Mutating a helical minibinder against a bacterial DUF985 protein

The binder covers a surface of this DUF985 domain-containing protein that is built largely from loops. Prolines near the target's N-terminus form one side of the site, and a stretch near its C-terminus, mixing phenylalanines, glutamates and more prolines, forms the other. The 87-residue minibinder lays its second and third helices across both.

Target sequence: MTADEVIALLGLVPHPEGGHFRETFRDPTEVAPGRAASTAIYFLLAKGERSHWHRVDAAEVWHWHGGAPLRLSVAADRATPETVTLGQNLAAGERPQAVVPAHAWQAAESLGDWTLVGCTVAPGFSFETFELAPPDFAP

Starting binder: QEEIEEELKEIFKELFDEFKEEYYELRKEYEENGKSEQELFYKIFYLFNQKMKELYKEFKENNPDQIGLFKEEMEEFFKRFIKLLQQ

Structure prediction before any mutation:
């Protein structure tokens, strides 16, 4: 199954950070006016694509679902980036789940033809609290 | 509320026209310099993100009980912009 086939099958659209996504859940419970208690998306990165450096004002959990392993990079403000490999091969040190703390910079890339993940955010994702780094940003 | 909604729609309409022009200018520049479509999309989304945060901050200060209207217009803008980029 190709990246384009997965995108079409799941109805994914381009994401501002890079890659393709679709929101699959927005909690009808709100923790503040206009702020859902949680949200979830499908997110896909194909070969050569990046989730560019970005941050949100809430903790985000990445859940590996399929395809190749994914390199997730996390940098607290002004800290050296650290990486984790998301995937199913536990013996090789891959983990299927990782948490990015609120306000930490994050970036990602697939280590193969494509990777499909879920991303959950609580409190729920709100585009106005999402920040893309400038294109020449390097933490 | 209805007056605020109409003002917001006009603001987002003008903003879309501005970003469409910026997108076409950046697209030409990026093609001429051999830069990828992904780099182009990242640049334009960065500019969009910066502008939306500025507008949201100002709108929230002046209309804190109308945040839902701003979010609706921003989401419609984003959908229109995605369609533009897919052409």

All structures here are computed, and each effect comes from comparing predicted interfaces, not from measurement. Every mutant is made from the baseline, the best design up to that point, which is initially the starting binder. Mutations are always in the binder, and the residues they are said to contact are the target's.

1. F45I+K53Y changes helix 2, where Phe45 rests on the target's Pro16 and Lys53 forms a salt bridge with its Glu131. The pair is expected to reduce affinity sharply, and is dropped. The model cannot place the mutant reliably, so there are no new contacts to read. Tyrosine cannot replace the lysine's charge, which may matter, but either mutation could be responsible.

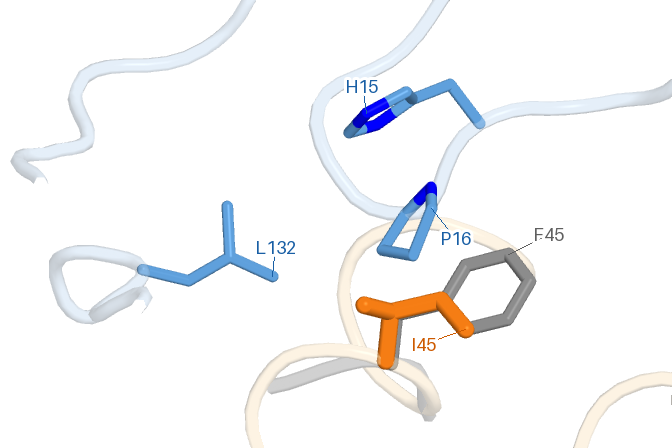
F45I overlaid on the baseline pose near the target's His15, Pro16 and Leu132, with the old side chain gray, the new one orange and target residues blue. In every panel, a dashed line is a polar contact in that particular model; the text counts only contacts that most of the models share.

2. K53V alters only the lysine that pairs with the target's Glu131. Affinity is expected to fall, and the baseline keeps Lys53. Again no dependable binding mode emerges, but this time a single position accounts for the loss. Valine is short, uncharged and less suited to a helix, so the likely lesson is that a long, positive side chain belongs opposite Glu131.

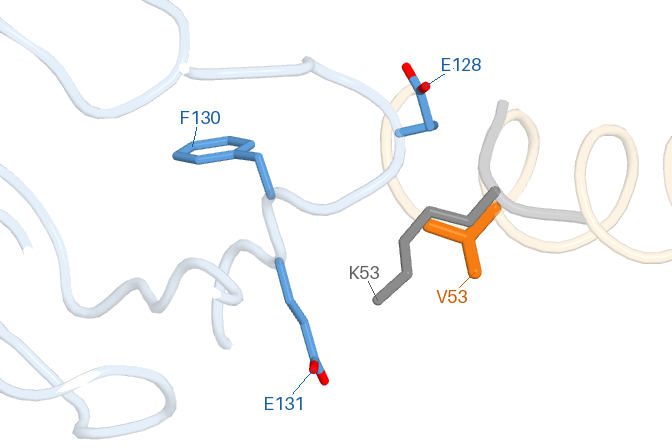
K53V with the target's Glu128, Phe130 and Glu131.

3. Y56Q+F78K replaces Tyr56 of helix 2, which lies against the target's Glu128, and Phe78 of helix 3, which packs against its Pro16 and Phe21. This mutant is expected to reduce affinity and is set aside. Its position on the target is uncertain. A charged lysine seems a poor partner for proline and phenylalanine rings, though losing the tyrosine may also contribute.

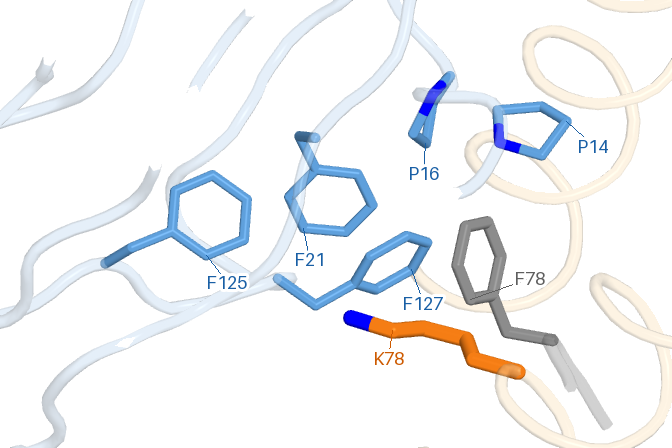
F78K among the target's Pro14, Pro16, Phe21, Phe125 and Phe127.

4. In K43Y+Y46L, both on helix 2, the old Lys43 only grazes the target's Pro135, while Tyr46 spreads along Leu132, Ala133, Pro134 and Pro135. Little change in affinity is expected, so the baseline stands. Tyr43 finds no consistent partner, Leu46 retains Leu132 and Pro134, and the binder's Phe45 now reaches the target's Phe127, Phe130 and Leu132. That extra packing may offset the smaller side chain at 46.

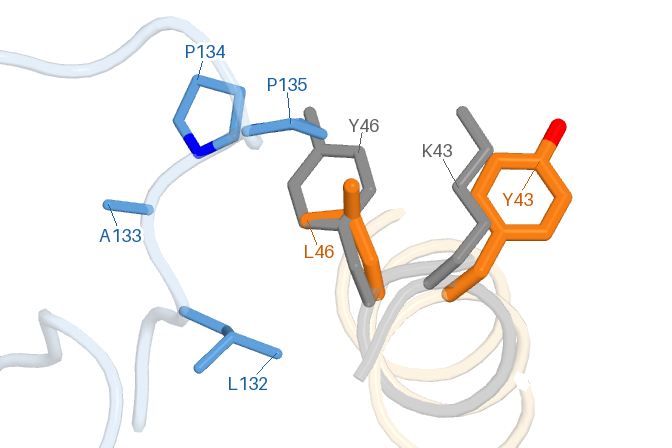
K43Y+Y46L along the target's Leu132, Ala133, Pro134 and Pro135.

5. F45L+K53Y puts leucine in place of the ring on the target's Pro16, and tyrosine in place of the lysine bridging to Glu131. A large reduction in affinity is expected, and neither mutation is kept. No credible complex is predicted. The resemblance to mutant 1 casts suspicion on the shared K53Y, without separating it from the change at 45.

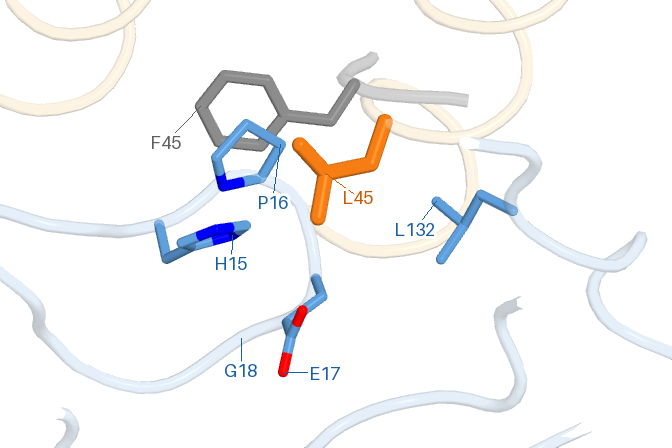
F45L near the target's His15, Pro16, Glu17, Gly18 and Leu132.

6. K71S+M74D moves to helix 3. Lys71 hydrogen-bonds to the target's Ser126 and Gly34 backbone and lies along Glu128 in a salt bridge, while Met74 packs against Phe127. Together the mutations are expected to reduce affinity greatly, and they are discarded. With no trustworthy pose, the explanation is only an inference: removing a positive charge and adding a negative one near Glu128 probably turns attraction into repulsion.

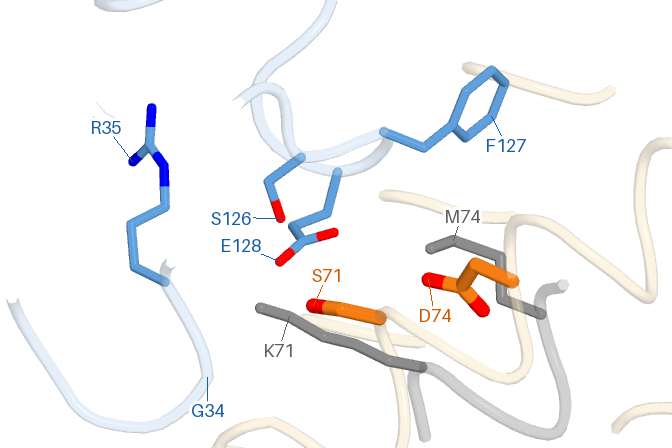
K71S+M74D overlaid on the baseline pose, with the target's Gly34, Arg35, Ser126, Phe127 and Glu128.

7. M74L exchanges the methionine on the target's Phe127 for another hydrophobic residue. Affinity is expected to stay about the same, and Met74 remains in the baseline. Leucine makes the same contact with Phe127, so the methionine's sulfur and flexibility appear to offer nothing special here.

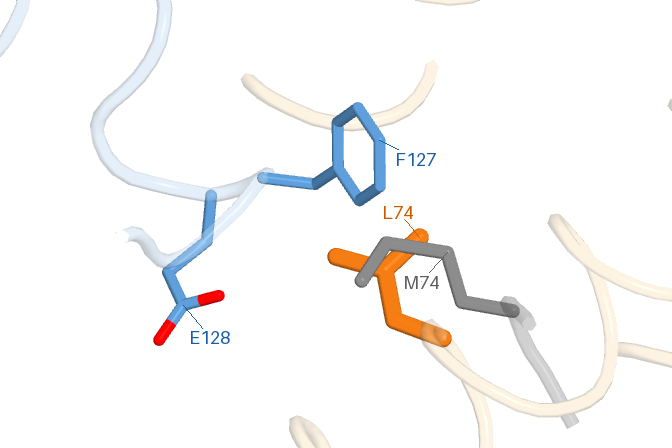
M74L beside the target's Phe127 and Glu128.

8. K53Y+K71S replaces the lysines that form salt bridges with the target's Glu131 and Glu128, respectively. The expected effect is reduced affinity, leaving the baseline unchanged. The docking is too uncertain to interpret. Less charge complementarity with this acidic loop is a plausible cause, but altering Lys53 alone was already costly, so this says little about Lys71 itself.

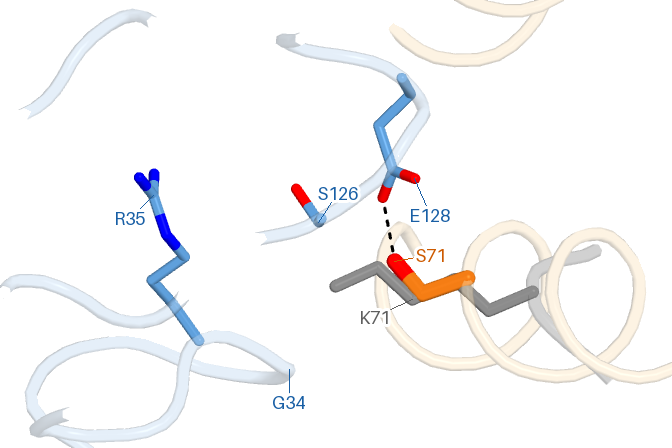
K71S with the target's Gly34, Arg35, Ser126 and Glu128.

9. Y46I+I82F alters opposite sides of the site: Tyr46 covers the target's Leu132 through Pro135, and Ile82 on helix 3 meets Val13 and Pro14. Affinity is expected to drop steeply, so the mutant goes no further. The model settles on no convincing arrangement. Leucine was tolerated at 46 in mutant 4, which suggests trouble from isoleucine's branching next to the backbone, from the bulk of Phe82, or from both.

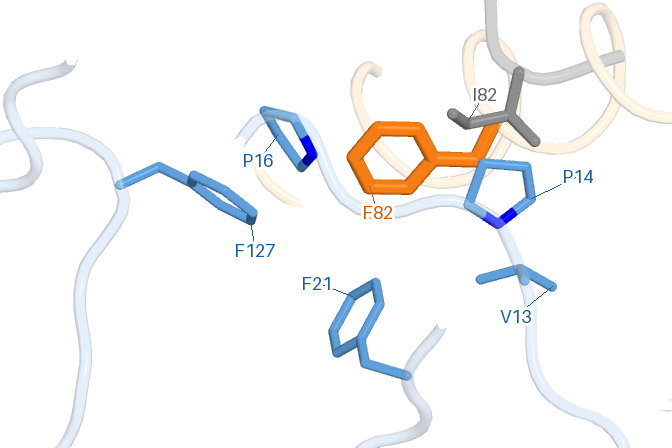
I82F near the target's Val13, Pro14, Pro16, Phe21 and Phe127.

10. Y42L+F45L replaces two aromatics on helix 2. Tyr42 packs against the target's His52, Leu132 and Pro135 and hydrogen-bonds to the backbone of Ala133 and Pro134; Phe45 sits on Pro16. No appreciable change in affinity is expected, and the baseline is retained. Leu42 keeps His52 and Pro135 but has no hydroxyl for hydrogen bonding, and Leu45 keeps Pro16. The binder shifts, bringing its Met52 and Lys53 against the target's Phe127 while its Gln38 leaves Glu49. Leucine can therefore work at 45, strengthening the case against K53Y in mutant 5.

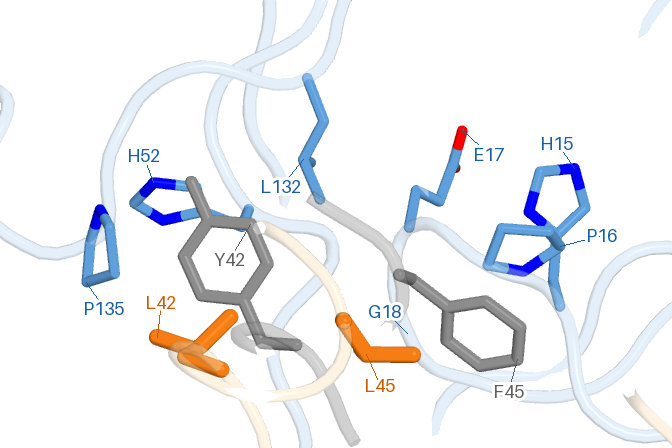
Y42L+F45L with the target's His15, Pro16, His52, Leu132 and Pro135.

11. F48A+K71I removes the helix 2 ring that touches the target's Phe127, along with the lysine engaging Gly34, Ser126 and Glu128. This combination is expected to reduce affinity and is not adopted. There is no reliable pose to inspect. Alanine may leave a gap beside Phe127, and isoleucine cannot make the lysine's polar contacts, but their shares of the loss are unknown.

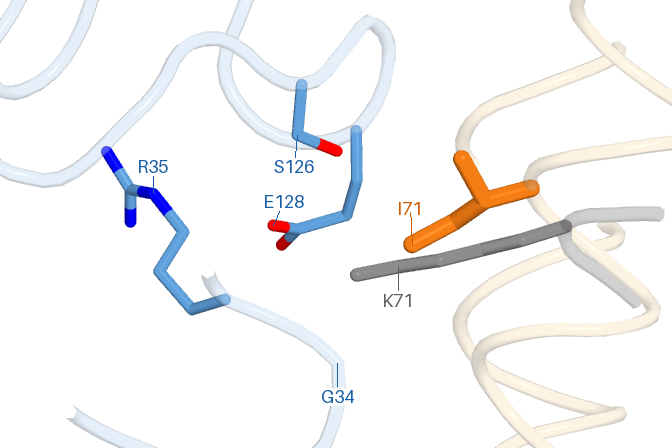
K71I beside the target's Gly34, Arg35, Ser126 and Glu128.

12. Y42K+F45M returns to the tyrosine between the target's His52 and Pro135 and the phenylalanine on Pro16. The pair is expected to enhance affinity and becomes the baseline. Lys42 lies against His52 and Pro135 and hydrogen-bonds to the Pro135 backbone, while Met45 holds Pro16. The binder's Phe41 also reaches Pro16 and its Met52 meets Phe127, although its Gln38 and Tyr46 lose Glu49 and Leu132, respectively. Slimmer, flexible side chains may let helix 2 seat better, but the credit belongs to the pair.

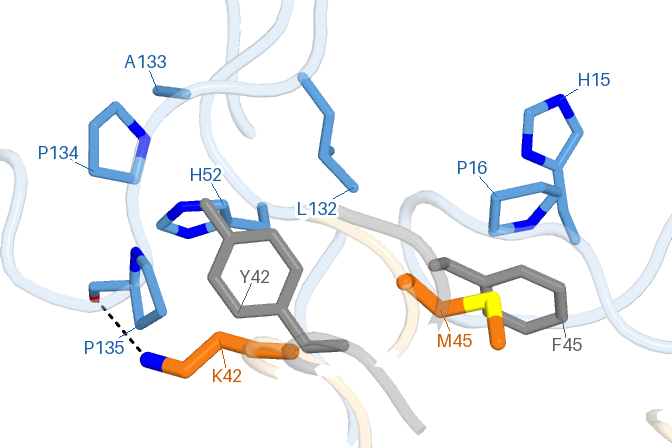
Y42K+F45M with the target's His15, Pro16, His52 and Leu132 through Pro135.

13. K42I replaces the new lysine, which packs against the target's His52 and Pro135 and bonds to the latter's backbone. Enhanced affinity is expected, and Ile42 is carried forward. Isoleucine keeps both packing partners without the hydrogen bond. Elsewhere, the binder's Tyr56 takes over from its Phe48 on the target's Phe127, and its Phe41 slips off Pro16. The two target rings seem to prefer a compact hydrocarbon to a charged group that is costly to strip of water.

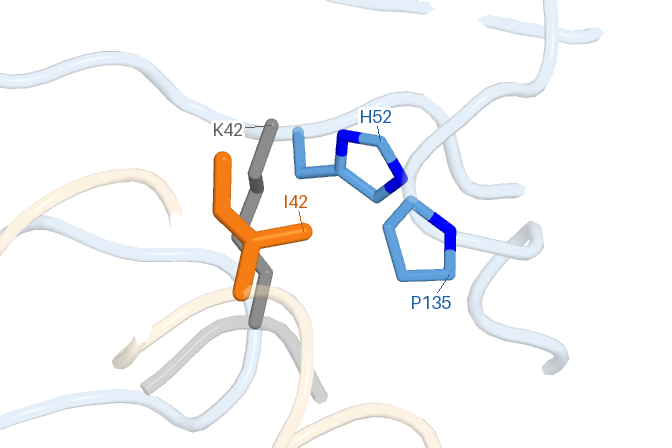
K42I between the target's His52 and Pro135.

14. K60A trims a helix 2 lysine that, in the current baseline, forms a salt bridge with the target's Glu128. The mutation is expected to leave affinity essentially unchanged and is not taken up. Alanine makes no lasting contact with the target. This bridge appears dispensable, perhaps because the binder's Lys71 is also available to Glu128.

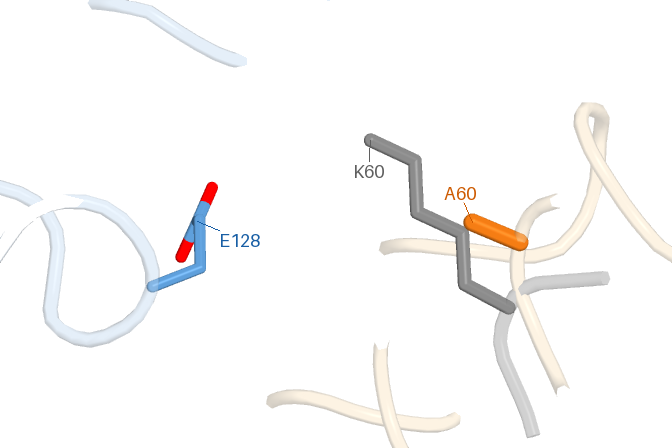
K60A opposite the target's Glu128.

15. M45W+F78M enlarges the residue on the target's Pro16 and replaces Phe78, which now lies across Pro14, His15 and Pro16. Affinity is expected to decline, so the baseline holds. Both Trp45 and Met78 touch Pro16, but position 78 no longer reaches Pro14 or His15. Tryptophan may be too bulky here, or methionine may cover too little, and this mutant cannot distinguish the two.

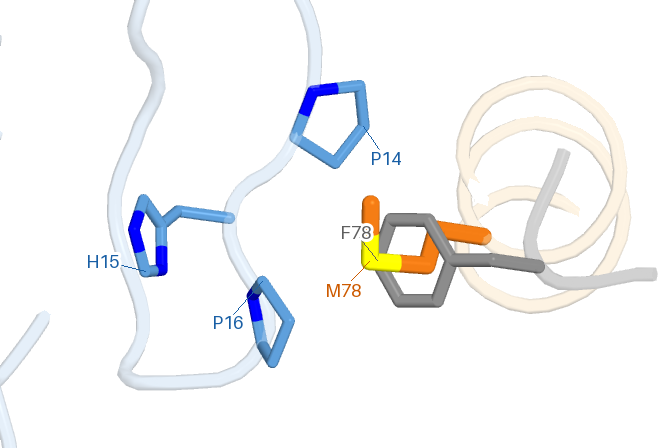
F78M against the target's Pro14, His15 and Pro16.

16. G68R+F78I changes helix 3 at Gly68, which has no regular target contact, and at the phenylalanine spanning the target's Pro14 through Pro16. These mutations are expected to enhance affinity, and both enter the baseline. Arg68 forms a salt bridge with Glu30, and Ile78 packs against Phe127 instead. The binder's Phe41, Tyr46 and Phe48 regain Pro16, Leu132 and Phe127, respectively, while its Lys60 bridge disappears. The new ion pair, a steadier helix without glycine and the repacking could all contribute.

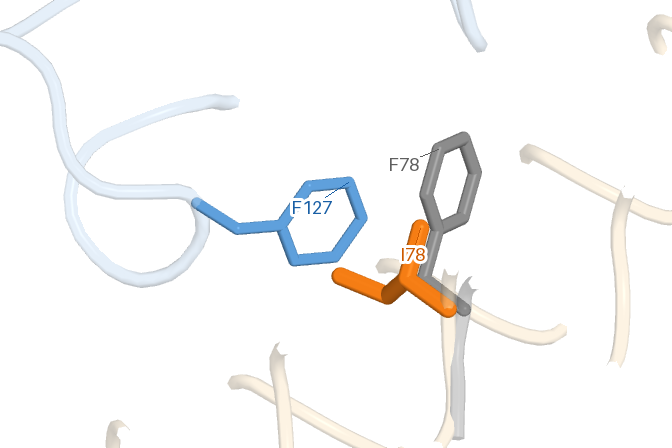
F78I beside the target's Phe127.

17. M74N puts a small amide in place of the methionine now touching the target's Phe127 and Glu128. It is expected to enhance affinity and gives the new baseline. Asn74 lies against Glu128 and hydrogen-bonds to it. The binder's Phe70 also meets Glu128, and its Lys71 trades the Gly34 backbone bond for one to Ser126, while its Phe48 and Met52 leave Phe127. A neutral hydrogen-bond donor probably suits this glutamate, offering something that leucine lacks without the like charge of aspartate.

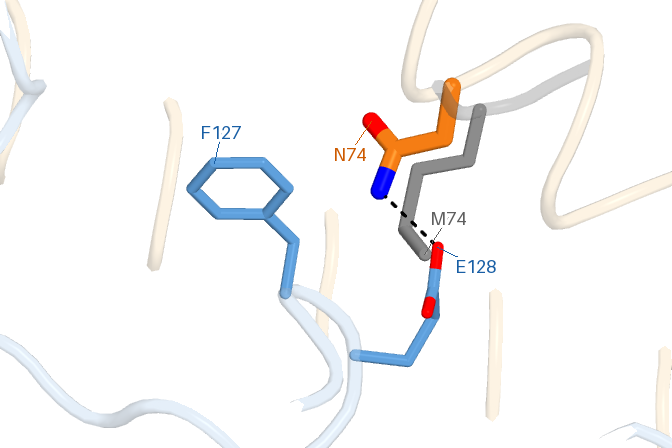
M74N with the target's Phe127 and Glu128.

18. I42L+K71A changes the isoleucine on the target's His52 and Pro135, and the lysine that packs against Gly34, hydrogen-bonds to Ser126 and pairs with Glu128. Expected affinity is about level with the baseline, which is kept. Leu42 adds a contact with Leu132, whereas Ala71 only brushes Glu128. Lys71 is thus not indispensable in this setting, perhaps because Arg68 and Asn74 now anchor helix 3, or because Leu42 compensates.

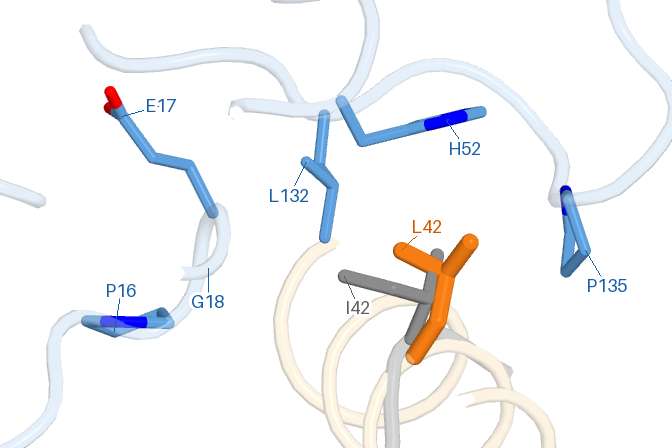
I42L near the target's Pro16, His52, Leu132 and Pro135.

The best design overall is mutant 17, which differs from the start by Y42I+F45M+G68R+M74N+F78I. It is expected to have much higher affinity than the starting binder, and its interface is predicted with confidence.

Final binder: QEEIEEELKEIFKELFDEFKEEYYELRKEYEENGKSEQELFIKIMYLFNQKMKELYKEFKENNPDQIRLFKEENEEFIKRFIKLLQQ

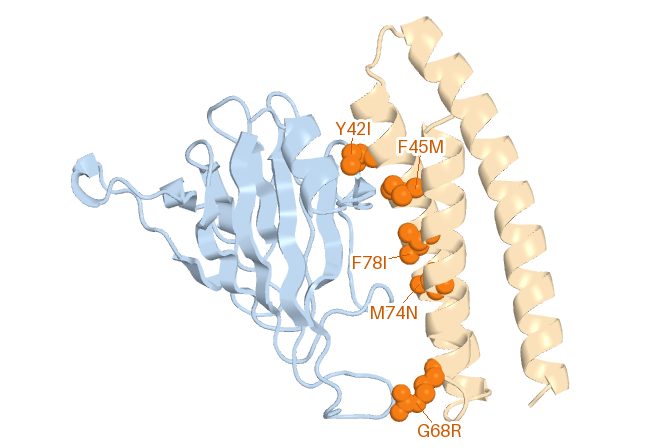
The final complex, with the target pale blue, the binder pale orange and the side chains that differ from the start as orange spheres.

For this target, the predictions favor hydrophobic side chains against the prolines and aromatic rings, with positive or hydrogen-bonding ones facing the glutamates. On binder helix 2, that means a compact aliphatic residue at 42 against the target's His52 and Pro135, methionine at 45 beside Phe41 to cover Pro16, and Tyr46 along Leu132 to Pro135. The binder's Asn49, never mutated, hydrogen-bonds to the backbone of the target's Phe130 and Leu132. Lys53 opposite Glu131 is the clearest residue to preserve, since every mutant lacking it is predicted to bind more weakly.

On binder helix 3, the predictions favor asparagine at 74 for the target's Glu128 and, as a pair, arginine at 68 for Glu30 with isoleucine at 78 for Phe127. Ile82 covers the target's Pro14 and Pro16. The binder's Lys71 suits Glu128 but can be spared in at least one setting, and its Lys60 matters little. The first thing to avoid is losing the positive charge at 53. On evidence from double mutants only, it is also prudent to avoid an acid at 74, a charge at 78, alanine at 48, isoleucine at 46 and larger rings at 45 or 82.